Minibinder variants against a Streptomyces AsnC family transcriptional regulator

Target, an AsnC family transcriptional regulator from Streptomyces: MHSGGRGEGARRVARLRRSGVILGHELRLDPAKLGRGLEALLSVQLRPHRRELVGPFVERIRALPESRSLFHLAGPDDYLVHVAVADTADLQRLVLDEFTSRREVARVETRLIFQQWSCGPLLPPARDGSAIS

Starting binder: GVVVAEFELEDPKGKEYTQTIYAPKPEGASEEFEQAKEKVLKQMKEIKEKYKDDPEKRQEEAMKAINGYMQDMIDIYKQWEKEEEAKANQ

Folding the sequences together gives this model.
């Protein structure tokens, strides 16, 4: 019986979790198979005179079931929101109800995602060309 | 390659707003993307005239036209992608 390998892997994961390298875990899910096969990036500009509404905006968007991620940006737009929805009707309803109609939002631009790829693992930067031999 | 479509809209309460849609445009499907844009812009003109005095219906029909436009672009892209895969297998 070769159970030692399982204990070694668990100890390595525990060390990475304690050091804060591993923040947690989650399932990687296919949005299309969950019925959310249409994705978009929403570029959002907030009204400058509604600063008291920024915090509530961020919390509201983070709570939407359609939201995948939210980025605060430098540049002409304030936020970029990655969303996943079922179809174009749902996308249109989401944009209108949760962005265009909201008093803190000055402008929203919808950027349809037709294709996306996953990339390799997140690794530390290479430091030097250490000899392998 | 980008297609940009901007739609000037008015909600039922009279508030004007703009909806802007960006989509990637592969070179091999450029004509189809432009035709889809011309079609929806024509539809929007007709909707504004036909429902001039019915803001709720005007908004409803405008949203349907824009949804159709987005679906047209998705369909065009999927067809182009399928054709590109067929070329790669030759």
């Amino acid at each position: 019986m070769h159970s030692g390998g399982r204990g070694e892997g668990a100890r390595r994961v525990a060390r990475l979790r304690r050091s804060g390298v591993i923040l947690g875990h989650e399932l990687r899910l296919d949005p299309a198979k969950l019925g959310r096969g249409l994705e978009a990036l929403l570029s959002v500009q907030l009204r400058p005179h509604r600063r008291e509404l920024v915090g509530p905006f961020v919390e509201r968007i983070r709570a939407l079931p359609e939201s995948r991620s939210l980025f605060h940006l430098a540049g002409p737009d304030d936020y970029l929101v990655h969303v996943a929805v079922a179809d174009t009707a749902d996308l249109q309803r989401l944009v209108l109800d949760e962005f265009t109609s909201r008093r803190e939002v000055a402008r929203v631009e919808t950027r349809l995602i037709f294709q996306q790829w996953s990339c390799g693992p997140l690794l530390p930067p290479a430091r030097d060309g250490s000899a392998i031999s | 390659g980008v297609v940009v479509a901007e739609f000037e809209l008015e909600d039922p309460k009279g508030k004007e707003y703009t909806q802007t849609i960006y989509a990637p445009k592969p070179e091999g499907a450029s004509e189809e993307f432009e035709q889809a844009k011309e079609k929806v812009l024509k539809q929007m003109k007709e909707i504004k005239e036909k429902y001039k005095d019915d803001p709720e219906k005007r908004q409803e029909e405008a949203m349907k036209a824009i949804n159709g436009y987005m679906q047209d672009m998705i369909d065009i892209y999927k067809q182009w992608e399928k054709e590109e895969e067929a070329k790669a297998n030759q």

All structures and binding effects described here were computed, and none was measured.

Step 1. M63Y/M70T changed two methionines in binder helix 2. Both had rested against target Q92, and M70 also against target T88 and L112. Predicted binding was reduced, so the start remained the running best. Y63 added target L96, but T70 lost target Q92, and binder A23 and F33 lost packing on target L112 and F114, respectively. Threonine may have been too short to replace methionine, though neither swap was tested alone.

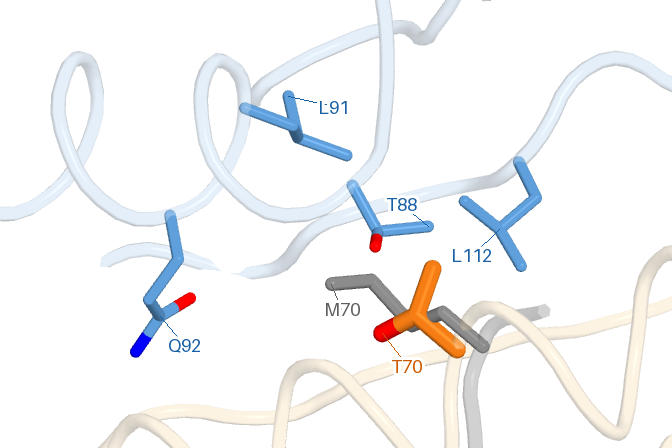
M70T beside target T88, L91, Q92 and L112, with the old side chain gray, the new one orange and target residues blue. These views use one predicted model apiece and draw its polar contacts as dashes; the text goes by what most predictions agree on, which may be fewer bonds.

Step 2. T20H/Y22R altered binder strand 2, where T20 had packed against target E109, and Y22 had hydrogen-bonded to E109 and leaned on target R111. The pair was predicted to be beneficial and became the running best. H20 hydrogen-bonded to target R107, R22 formed a salt bridge with target E109, and backbone pairing with target T110 and L112 persisted. Either new polar contact could have contributed.

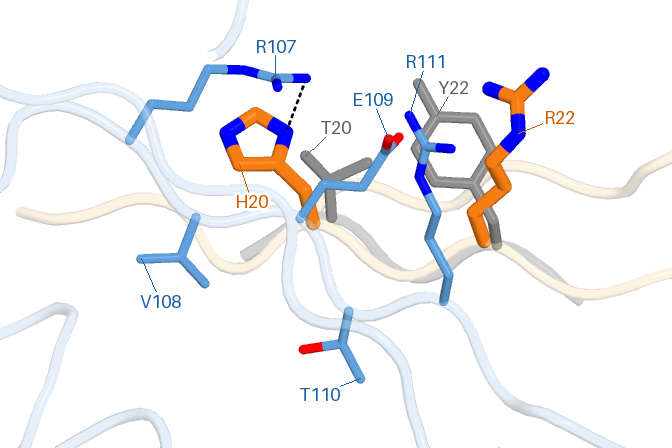
T20H/Y22R along target R107, V108, E109, T110 and R111.

Step 3. H20W/M73F replaced the histidine bonded to target R107 and a helix 2 methionine that only grazed target L112 and F114. This variant was predicted to bind far worse and was dropped. W20 lost the hydrogen bond and its contact with target V108, while F73 settled against target L112. Tryptophan may have been too bulky beside the paired strands, although the phenylalanine could have shared the blame.

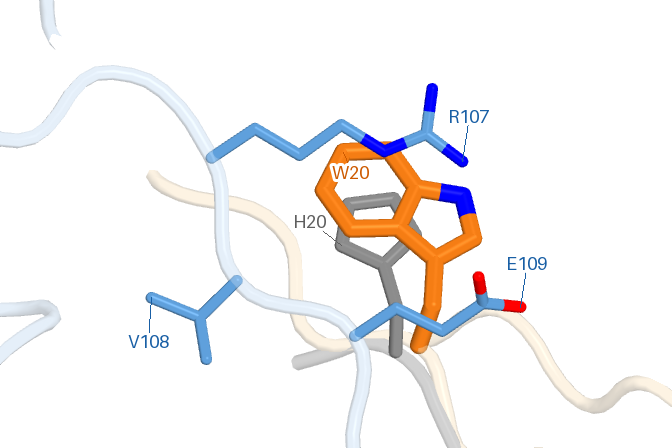
H20W with target R107, V108 and E109.

Step 4. Q19E/H20S changed neighbors in strand 2. In the running best, Q19 only brushed target Q92, while H20 lay across target R107, V108 and E109. Predicted binding was improved, and both swaps were carried forward. E19 hydrogen-bonded to target Q92, and S20 bonded to target E109 and added backbone pairing with target V108. Binder E6 gained a salt bridge to target R107, though binder R22 lost its own to E109. A small side chain at position 20 plausibly let the strands pair more closely.

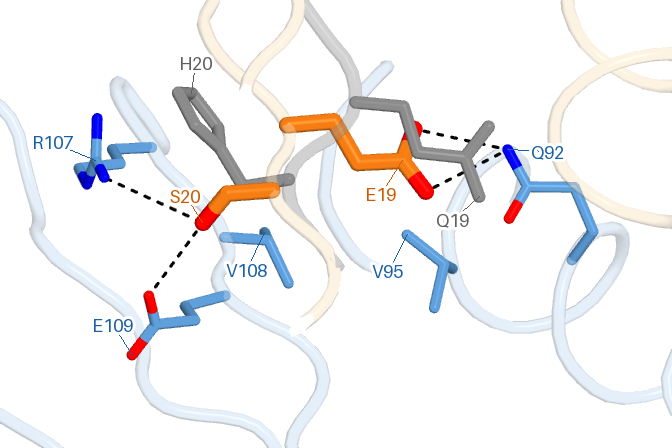
Q19E/H20S among target Q92, V95, R107, V108 and E109.

Step 5. E19D/F33I shortened the acid bonded to target Q92 and removed a helix 1 ring that had rested on target F114. The change was computed to be unfavorable and was not kept. D19 only skimmed Q92, and I33 had no stable contact with the target. Both replacements probably lacked the reach of the originals.

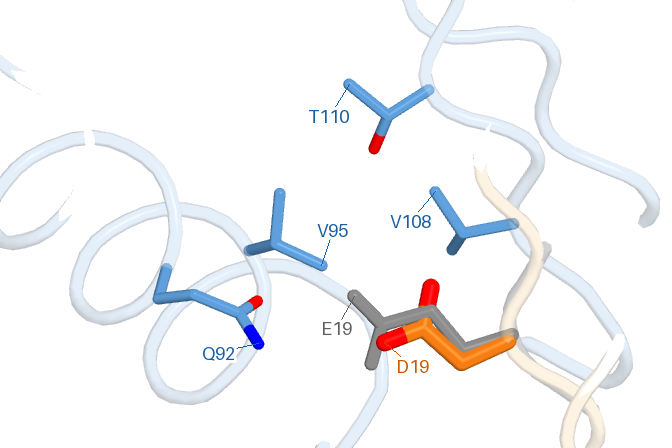
E19D near target Q92, V95, V108 and T110.

Step 6. In Y17T/Q59L, the strand 2 tyrosine had packed against target T100 and the helix 2 glutamine against target L96. These swaps were expected to hurt, and the running best stood. T17 still met T100, but L59 made no lasting contact. The cost may have come from that loss or from threonine covering less surface than an aromatic ring.

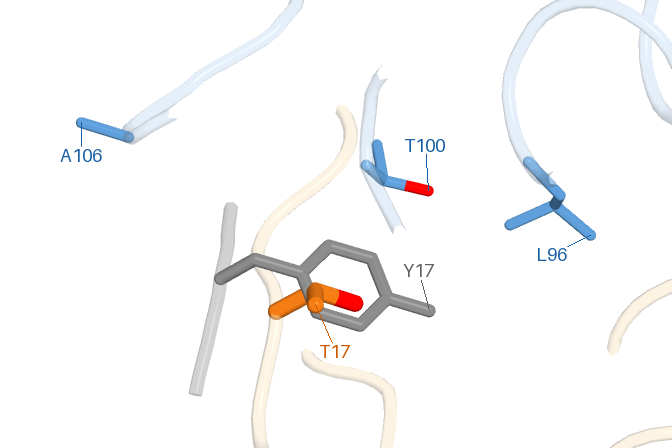
Y17T with target L96, T100 and A106.

Step 7. E6R/E16Q replaced two acids: E6 in strand 1 had formed a salt bridge with target R107, and E16 in strand 2 had a backbone hydrogen bond to target R47. The result was predicted to be neutral, and neither swap was adopted. Q16 kept the backbone bond, while R6 placed a positive charge near R107. Tolerance of this reversal suggested that the salt bridge mattered little.

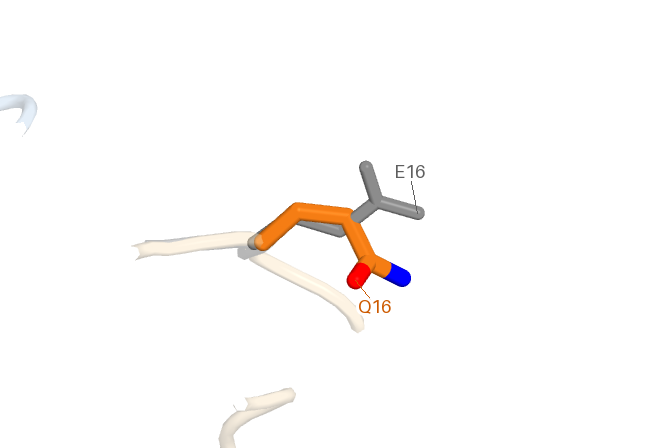
E16Q, with no target residue near enough to be drawn.

Step 8. S20T/I74V added a methyl group to the serine bonded to target E109 and trimmed a helix 2 isoleucine that touched target L38. Predicted binding was reduced, so both were set aside. T20 packed against E109 without the hydrogen bond, V74 scarcely reached L38, and binder T18 lost its backbone pairing with target A106. Branching at position 20 may have disturbed the strand, while valine probably left looser packing under the helix.

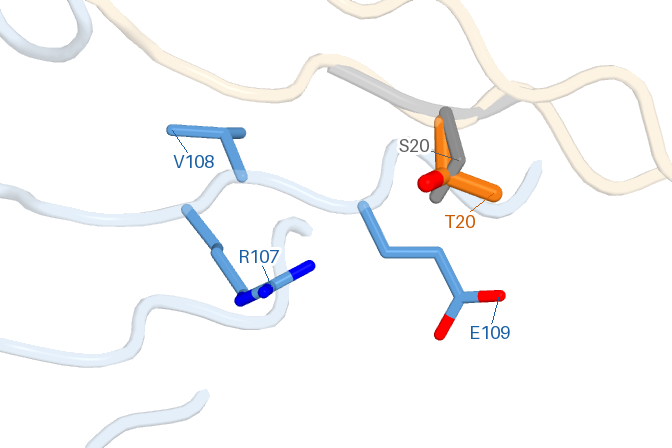
S20T beside target R107, V108 and E109.

Step 9. T18Y/P24L changed two sites in strand 2. T18 had paired with the backbone of target A106 and V108 and lain against target R107, while P24 had sat on target F114. The pair was predicted to be strongly deleterious and was discarded. The variant could not be placed reliably on the target, so there were no new contacts to explain the result. A large ring amid the strand pairing was one possible cause, and loss of the rigid proline another.

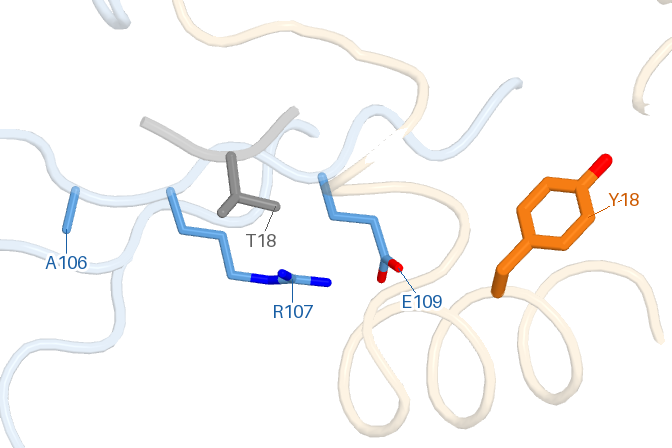
T18Y laid onto the earlier design's pose, with target A106, R107 and E109.

Step 10. T18F/Q59W put aromatic rings in place of the same strand-pairing threonine and the glutamine that contacted target L96. Predicted binding was greatly reduced, leaving the running best in place. F18 held no steady contact, W59 only grazed L96, and binder Y17 came to lie against target Q92, V95 and L96. This suggested that the binder had shifted as the pairing at position 18 gave way.

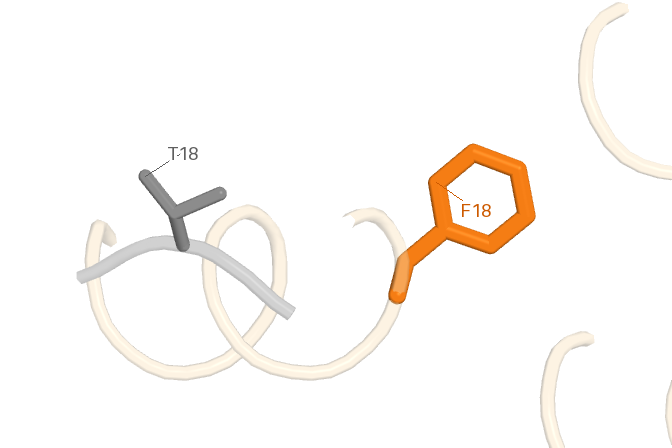
T18F with the old binder laid onto the new pose and no target residue close enough to show.

Step 11. E16P/T18N replaced two strand 2 residues whose backbones had bonded to the target, E16 to R47 and T18 to A106 and V108. The variant was predicted to bind worse and was not retained. P16 lost its contact, and N18 stayed only loosely near the target, without the backbone bonds. Proline and asparagine both suit a regular strand poorly, so this segment may have frayed.

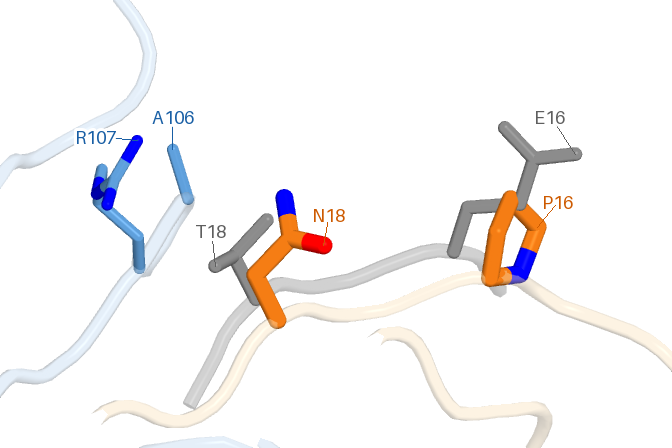
E16P/T18N with target A106 and R107.

Step 12. A23M/M73W enlarged two binder residues facing target L112 and F114, which A23 had packed against and M73 had only brushed. This combination was computed to be unfavorable and was dropped. W73 reached both target residues, but M23 disengaged, binder R22 lost its backbone bond to target L112, and binder P24 came off target F114. The added bulk seemed to pry this end of strand 2 away.

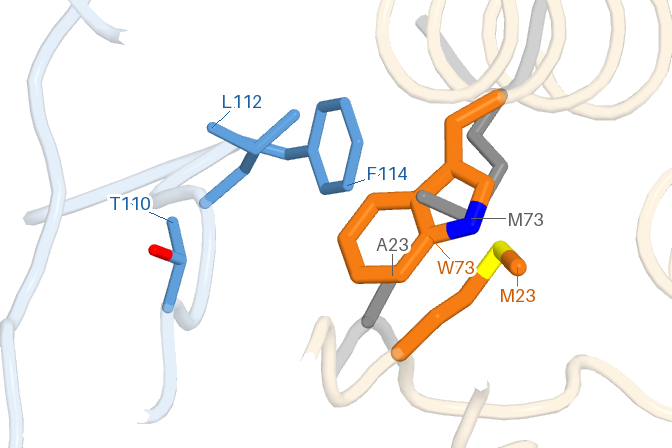
A23M/M73W around target T110, L112 and F114.

Step 13. R22E/Q59F reversed the charge lying over target E109 and R111 and replaced the glutamine against target L96. Predicted binding was essentially unchanged, and the running best stayed. E22 kept its backbone pairing and formed a salt bridge with R111, but sat near the like-charged E109. F59 still met L96, while binder E19 and S20 lost hydrogen bonds to target Q92 and E109. With opposite target charges side by side, either charge at binder position 22 probably met both attraction and repulsion.

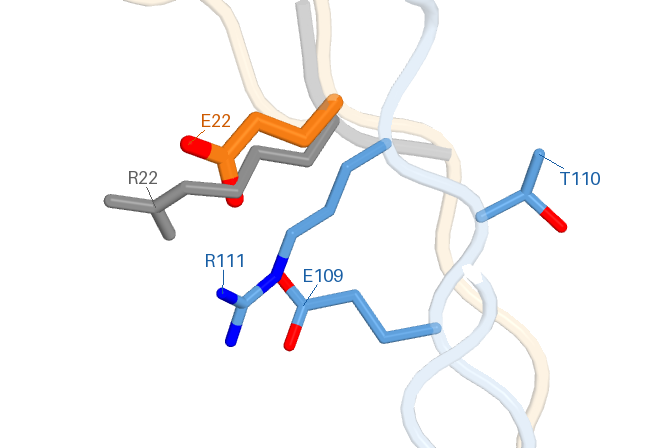
R22E over target E109, T110 and R111.

Step 14. N67V/M73L changed helix 2, where N67 had hydrogen-bonded to target T88 and the backbone of target A89, and M73 had lightly touched target L112 and F114. The swaps were expected to help, and both entered the running best. V67 packed against target T88, A89 and Q92, and L73 against target L112. Compact nonpolar packing apparently outweighed the lost hydrogen bonds, though the credit could not be divided between the swaps.

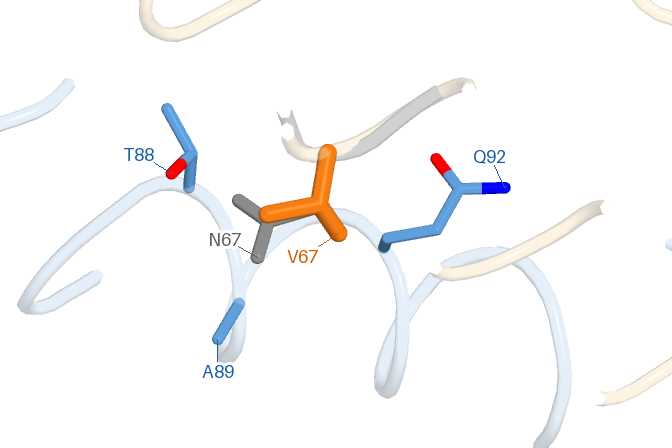
N67V against target T88, A89 and Q92.

Step 15. E6W/I21L replaced the acid paired with target R107 and a strand 2 isoleucine resting on target T110 and L112. The pair was predicted to be deleterious and was not adopted. W6 made no stable contact, and L21 kept the isoleucine's partners, but binder T18 lost its backbone bond to target A106 and binder L73 came off target L112. Since losing the salt bridge had been tolerated in step 7, leucine's different shape or the tryptophan itself was the likelier cause.

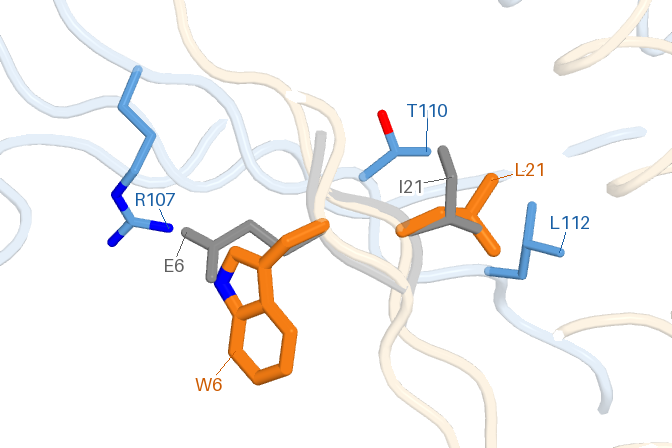
E6W/I21L with target R107, T110 and L112.

Step 16. K15Q/R22N removed two positive charges from strand 2. K15, near target R47, had bonded to the backbone of target T100, R102 and V105, and R22 had lain over target E109 and R111. The effect was predicted to be neutral, and the running best was retained. Q15 gave up those bonds and rested on R47, while N22 preserved the packing and backbone pairing. Relief of charge repulsion may have offset the lost bonds.

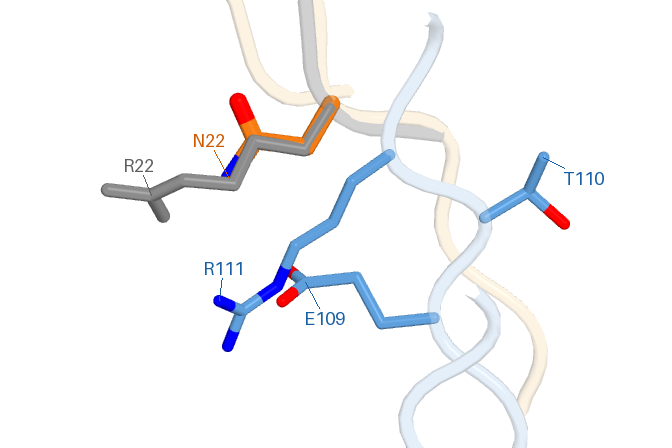
R22N beside target E109, T110 and R111.

The best design overall came from step 14. It carried Q19E/T20S/Y22R/N67V/M73L and was predicted to bind far better than the start.

Final binder: GVVVAEFELEDPKGKEYTESIRAPKPEGASEEFEQAKEKVLKQMKEIKEKYKDDPEKRQEEAMKAIVGYMQDLIDIYKQWEKEEEAKANQ

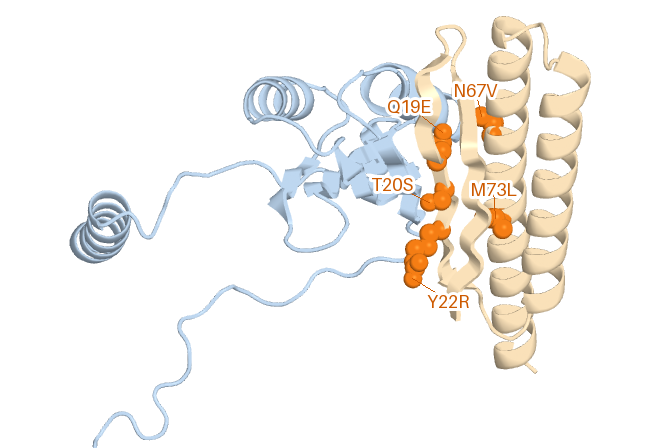
The whole final complex, with the target pale blue, the binder pale orange and side chains that differ from the start as orange spheres.

Because swaps always came in pairs, preferences at single positions remained inferences. The predictions favored a binder strand whose positions 18, 20 and 22 paired with the target backbone from A106 to L112. Along that strand they favored threonine at 18, a glutamate long enough to reach target Q92 at 19, a small serine at 20 and isoleucine at 21. Around target L112 and F114, they favored a close nonpolar fit from binder A23, P24, F33 and L73. Binder V67 and M70 against target T88, binder I74 against target L38 and binder Y17 against target T100 completed the preferred packing.

Charge at binder positions 6, 15, 16 and 22 appeared to matter little to predicted binding. The changes to avoid were those found in variants predicted to bind worse: aromatic rings at binder positions 18 or 73, tryptophan at 20, added bulk at 23, poor strand formers at 16 and 18, and shorter side chains at 17, 19, 33, 70 or 74.